The starting design was a helical minibinder of 65 residues, modelled with its second and third helices against a largely helical patch of a retrotransposon gag domain-containing protein from pineapple, Ananas comosus.

Target sequence: MEAWLSAMEALFEDIYTLEKDKVRLAAHCLEGPARSWWTRVKSGRSLDPATMTWEAFREILLMEYFSESDKRKIKEDIRKLRQGSRTVREYEREFSHMVNCVPGLVHGDRDRAEVFEHGLRPEIFKTVHAPRLKTYEEVLDRVLWIERGNAIAREERERDKDREKSKKQPAGGSAGQSSSKRPIRA

Starting binder sequence: MTAEEMIREIRELYREGMRAYAGDGEARRKLEMAEDLAEYALGSEDREEQLARILRFFRKMKAAR

All structures and binding outcomes here were predicted by computation, and none came from an assay.

On the binder's second helix, Lys30 formed a salt bridge with target Asp14, while Met33, Leu37 and Tyr40 lay against the target's helices. From the third helix, Gln50 and Arg53 made hydrogen bonds, and Phe57 rested on target Leu11, Asp14 and Ile15. This design was the first lead.

The first round changed binder Lys30 to Trp, and the predicted interaction lost a great deal of strength against the current lead. Tryptophan had no positive charge to offer target Asp14, and the variant could not be placed reliably on the target.

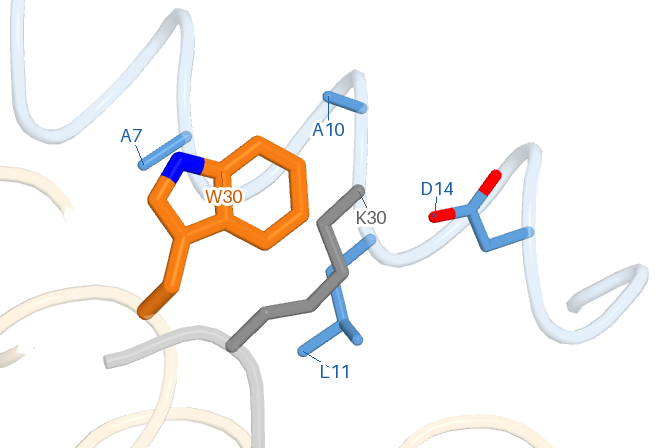
Lys30 to Trp near target Ala7, Ala10, Leu11 and Asp14, with the old side chain gray, the new one orange and target residues blue. Only one of the repeated predictions is pictured each time, with dashes for its possible hydrogen bonds; the discussion ignores those that don't recur across predictions.

Relative to the current lead, Leu37 to Trp together with Arg53 to Leu made a poorer predicted binder. The original leucine had touched target Leu11, Leu25 and Cys29, and the arginine had hydrogen-bonded to the backbone of target Tyr16. No dependable pose emerged, and the loss could not be assigned to either replacement.

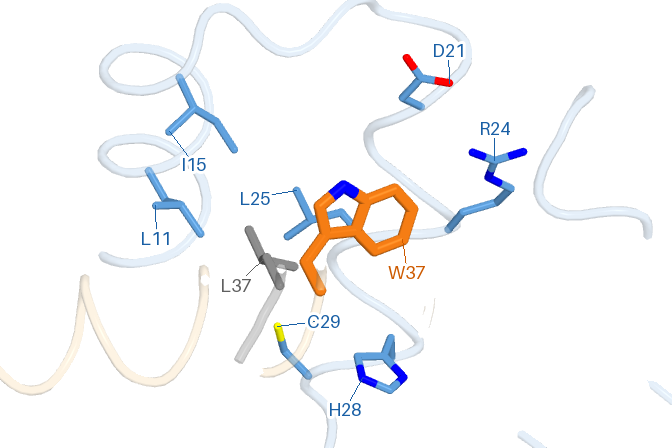
Leu37 to Trp among target Leu11, Ile15, Leu25 and Cys29.

With Arg53 to Trp installed alone, the design was expected to prove an inferior binder. Its placement was uncertain, but an indole probably could not reproduce the way the long, flexible arginine lay along target Leu18 and reached the Tyr16 backbone.

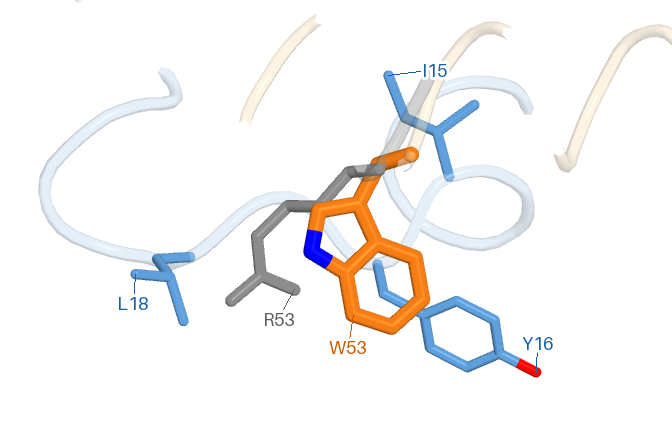
Arg53 to Trp beside target Ile15, Tyr16 and Leu18.

In terms of predicted binding, Leu37 to Tyr left the design inferior to the current lead. Again there was no trustworthy pose. A rigid ring with a polar tip may have fitted poorly where leucine had nestled among target Leu11, Leu25 and Cys29.

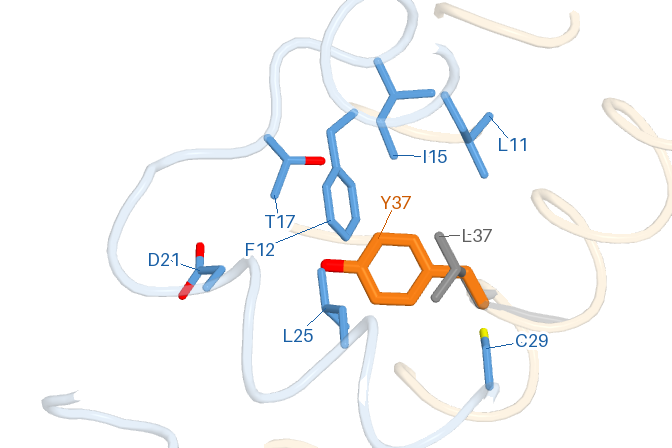
Leu37 to Tyr, laid onto the earlier design's pose, near target Leu11, Ile15, Leu25 and Cys29.

The next round took Gln50 to Asp, and the computed interaction lost strength against the lead. Glutamine had hydrogen-bonded to target Asp21. The variant's position was unresolved, although repulsion between the two aspartates offered a plausible explanation.

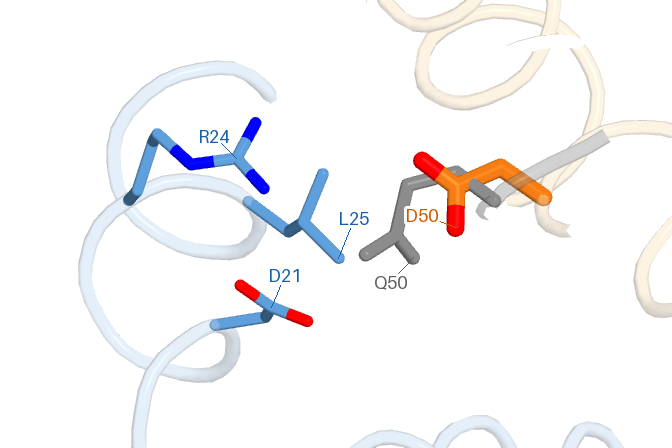
Gln50 to Asp near target Asp21, Arg24 and Leu25.

Relative to the current lead, still the starting design, Lys60 to Arg made a better predicted binder. On the third helix, lysine had only grazed target Tyr16, whereas arginine hydrogen-bonded to the backbone of target Asp14. Its longer reach and extra donor groups probably allowed that bond, and the replacement was carried forward.

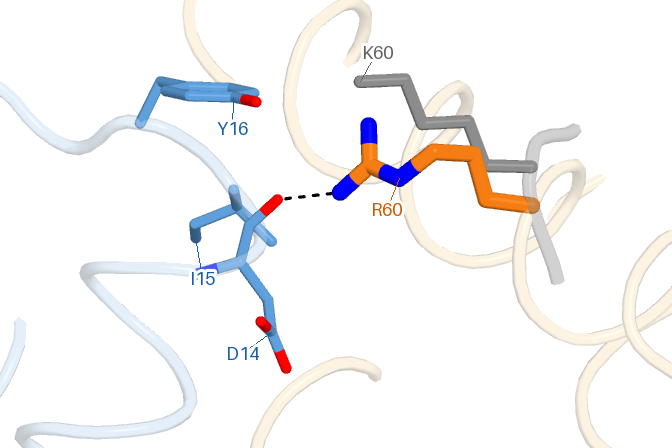
Lys60 to Arg beside target Asp14, Ile15 and Tyr16.

With Lys30 to Trp installed on this new lead, the design was predicted to be a far inferior binder. It once more lacked a reliable pose, so binder Arg60 apparently could not make up for removing the lysine that paired with target Asp14.

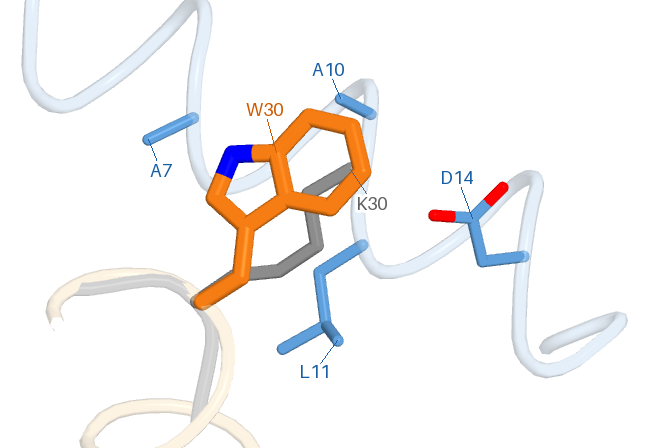
Lys30 to Trp, laid onto the earlier design's pose, near target Ala7, Ala10, Leu11 and Asp14.

For binding the target, Gln50 to Met was computed to put the design behind the current lead. Methionine leaned on target Leu25 but gave up the hydrogen bond to Asp21. Taken with the aspartate result, this suggested that the position suited a neutral hydrogen-bond donor.

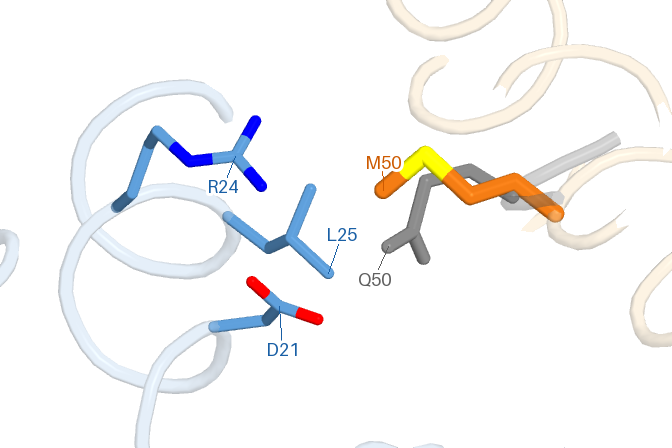
Gln50 to Met near target Asp21, Arg24 and Leu25.

Arg29 to Leu and Leu37 to Ile came together, and the modelled interaction gained strength over the current lead. Binder Leu29 kept arginine's contact with target Ala7 and added Trp4, a natural partner for a nonpolar side chain. Binder Ile37 retained target Leu25 and Cys29 while exchanging Leu11 for Ile15.

Elsewhere, binder Tyr40 gained a hydrogen bond to target Arg24. Binder Asp46 and Glu49 no longer sat close to the like-charged target Asp21, though Asp46 also lost its salt bridge with Arg24. Neither replacement could be credited alone, and both entered the lead.

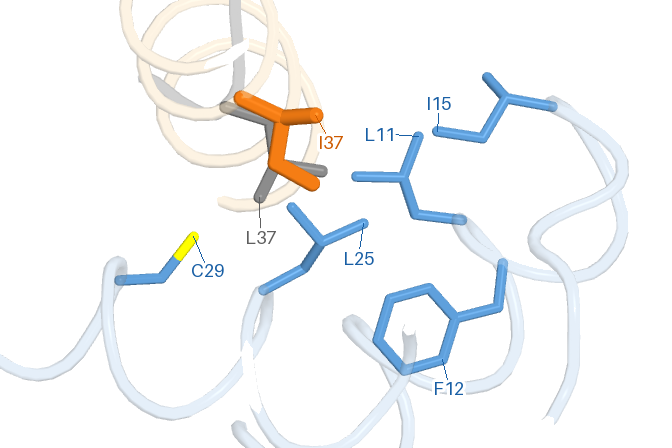
Leu37 to Ile among target Leu11, Ile15, Leu25 and Cys29.

Relative to that lead, Phe57 to Tyr gave a roughly equivalent binder in the prediction. Either ring covered target Leu11, Asp14 and Ile15, and the added hydroxyl found no hydrogen bond on the target. The lead kept phenylalanine.

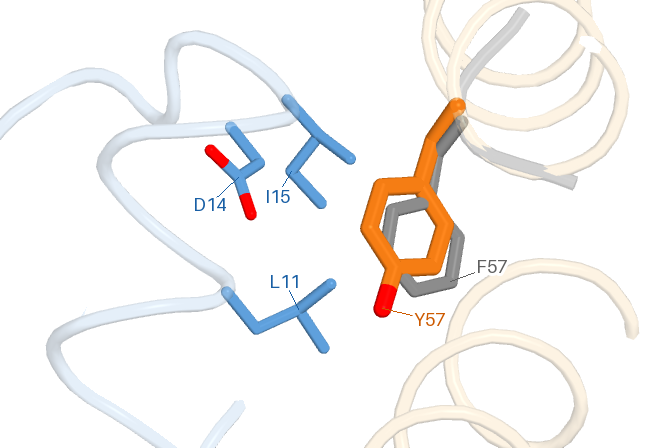
Phe57 to Tyr against target Leu11, Asp14 and Ile15.

With Ile37 to Val in place, the binder was expected to prove far inferior. Valine, one carbon smaller, still met target Ile15 and Leu25 but no longer reached Cys29. Binder Leu29 also came away from target Ala7, and binder Phe57 from target Asp14 and Ile15, suggesting that a small gap here disturbed packing across both binder helices.

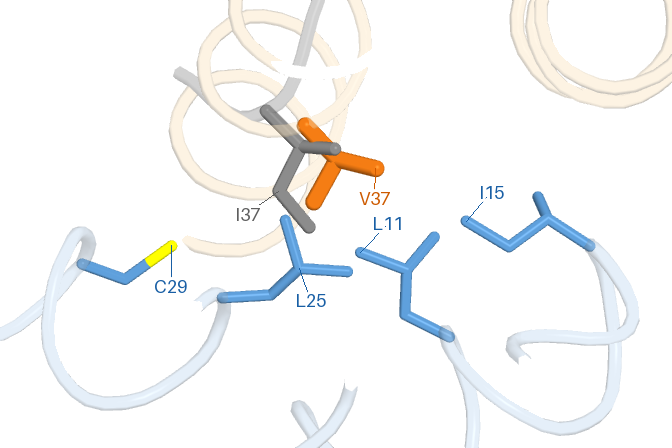
Ile37 to Val among target Leu11, Ile15, Leu25 and Cys29.

In terms of computed binding, Lys30 to Leu made the design far inferior to the current lead. Leucine preserved the contact with target Ala7 but could not pair with Asp14. Binder Arg60 picked up a salt bridge to that aspartate, which seemingly was no substitute for the one from position 30.

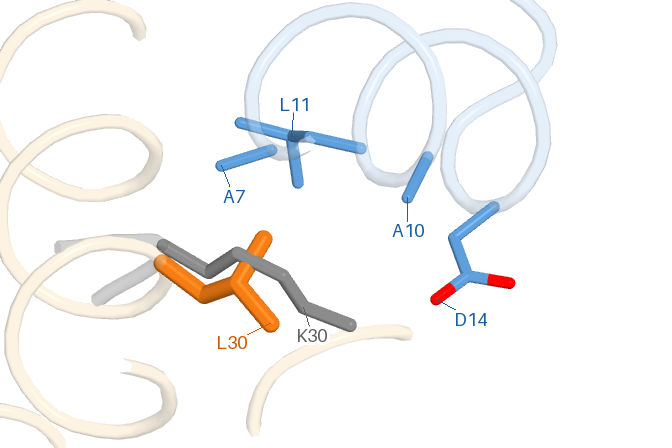
Lys30 to Leu near target Ala7, Ala10, Leu11 and Asp14.

The interaction made by the Met33 to Gln variant was predicted to weaken against the lead. Methionine had fitted among target Trp4, Ala7, Met8 and Cys29. Glutamine hydrogen-bonded to the backbone of Trp4 and Met8, but its packing was confined to Ala7 and Met8. Those bonds probably did not repay the cost of burying an amide in such nonpolar surroundings.

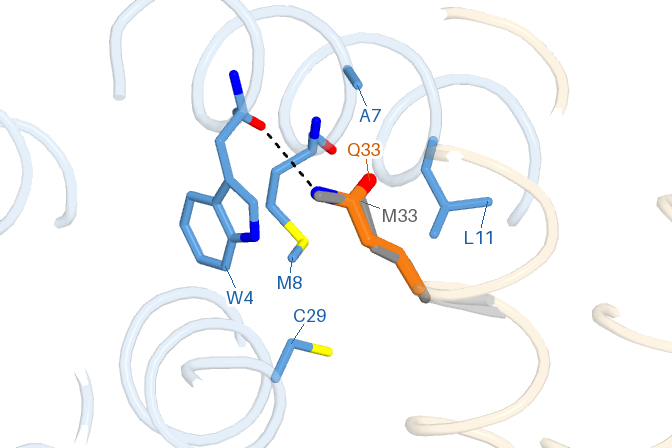
Met33 to Gln among target Trp4, Ala7, Met8 and Cys29.

Compared with the current lead, Tyr40 to Gln made a poorer modelled binder. Tyrosine had spanned target Arg24, Leu25 and His28, with a hydrogen bond to Arg24. Glutamine lost hold of Arg24, and binder Ile37 slipped off target Cys29. Binder Gln40 and Asp36 both formed hydrogen bonds to target His28, but these appeared to be worth less than the broad ring.

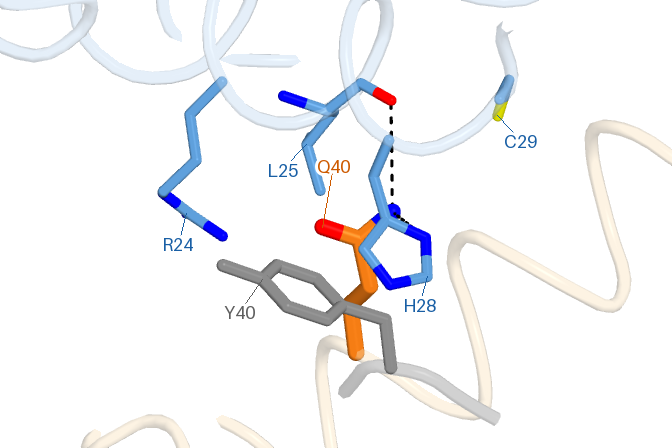
Tyr40 to Gln beside target Arg24, Leu25, His28 and Cys29.

With Lys30 to Asn installed, the prediction was for a much inferior binder, and no convincing pose was found. Although polar, asparagine was presumably too short, as well as uncharged, to engage target Asp14 as lysine had.

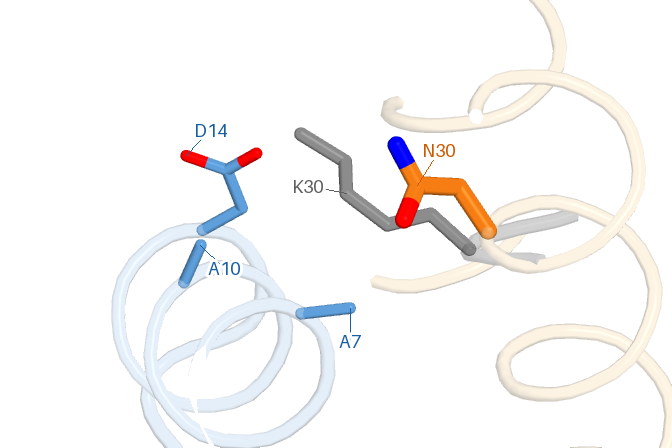
Lys30 to Asn near target Ala7, Ala10 and Asp14.

As for Lys30 to Arg combined with Arg60 to Phe, predicted binding fell far below that of the current lead. Binder Arg30 kept the salt bridge with target Asp14 but lost contact with Ala7. Binder Arg60 had only brushed Asp14 in this lead, and phenylalanine found no consistent partner. Keeping the salt bridge was therefore not enough, although either replacement might have caused the loss.

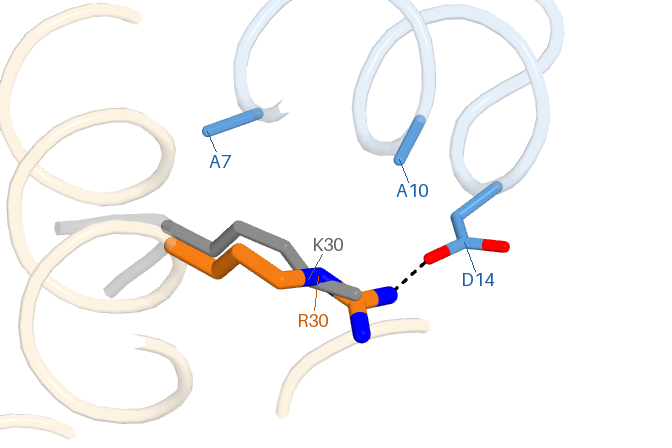
Lys30 to Arg near target Ala7, Ala10 and Asp14.

The computed interaction of the Lys30 to Tyr variant lost much strength against the lead. It could not be positioned with any certainty. As with tryptophan, the likely trouble was a bulky, neutral ring where target Asp14 had previously met a positive charge.

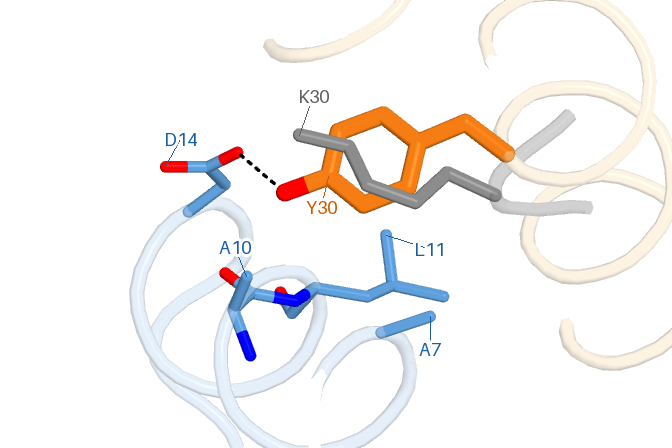
Lys30 to Tyr near target Ala7, Ala10, Leu11 and Asp14.

Relative to the current lead, Glu26 to His made a better predicted binder. Glutamate, on the second helix, had made no lasting contact with the target, whereas histidine settled against target Ala7. Binder Lys30 also gained packing against target Ala10 and Leu11, so the ring may have helped seat this end of the helix. The replacement was kept.

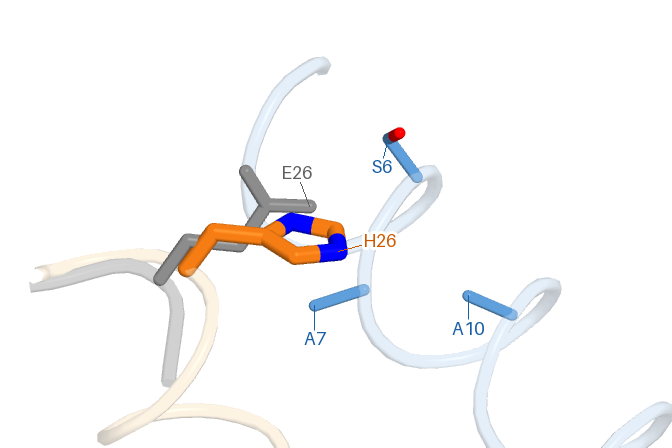
Glu26 to His beside target Ser6, Ala7 and Ala10.

That variant was the best design overall, carrying Glu26 to His, Arg29 to Leu, Leu37 to Ile and Lys60 to Arg. It was predicted to bind far better than the start, with moderate confidence in the modelled interface.

Final binder sequence: MTAEEMIREIRELYREGMRAYAGDGHARLKLEMAEDIAEYALGSEDREEQLARILRFFRRMKAAR

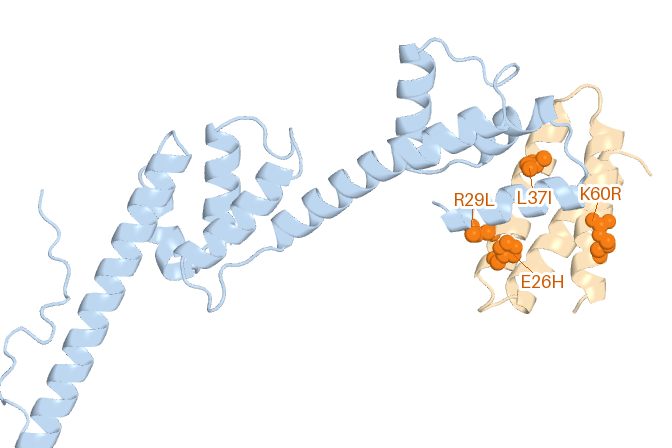
The whole final complex, with the target pale blue, the binder pale orange and the side chains that differ from the start as orange spheres.

What the predictions favored for this target was a closely fitted nonpolar core with well-placed polar partners. On the binder's second helix, that meant lysine at 30 to pair with target Asp14, methionine at 33 against target Trp4, Ala7 and Met8, and tyrosine at 40 across target Arg24, Leu25 and His28. Position 37 suited a medium-sized aliphatic residue, with isoleucine doing best in company with leucine at 29, and histidine at 26 extended the contact surface.

On the third helix, the predictions favored arginines at 53 and 60 to reach the target backbone, and accepted either phenylalanine or tyrosine at 57. They also preferred glutamine at 50 to aspartate or methionine, although its hydrogen bond was absent from the final model. They argued against neutral residues at 30, aromatic rings or the smaller valine at 37, tryptophan at 53, and trading the packing at 33 or 40 for glutamine's hydrogen bonds.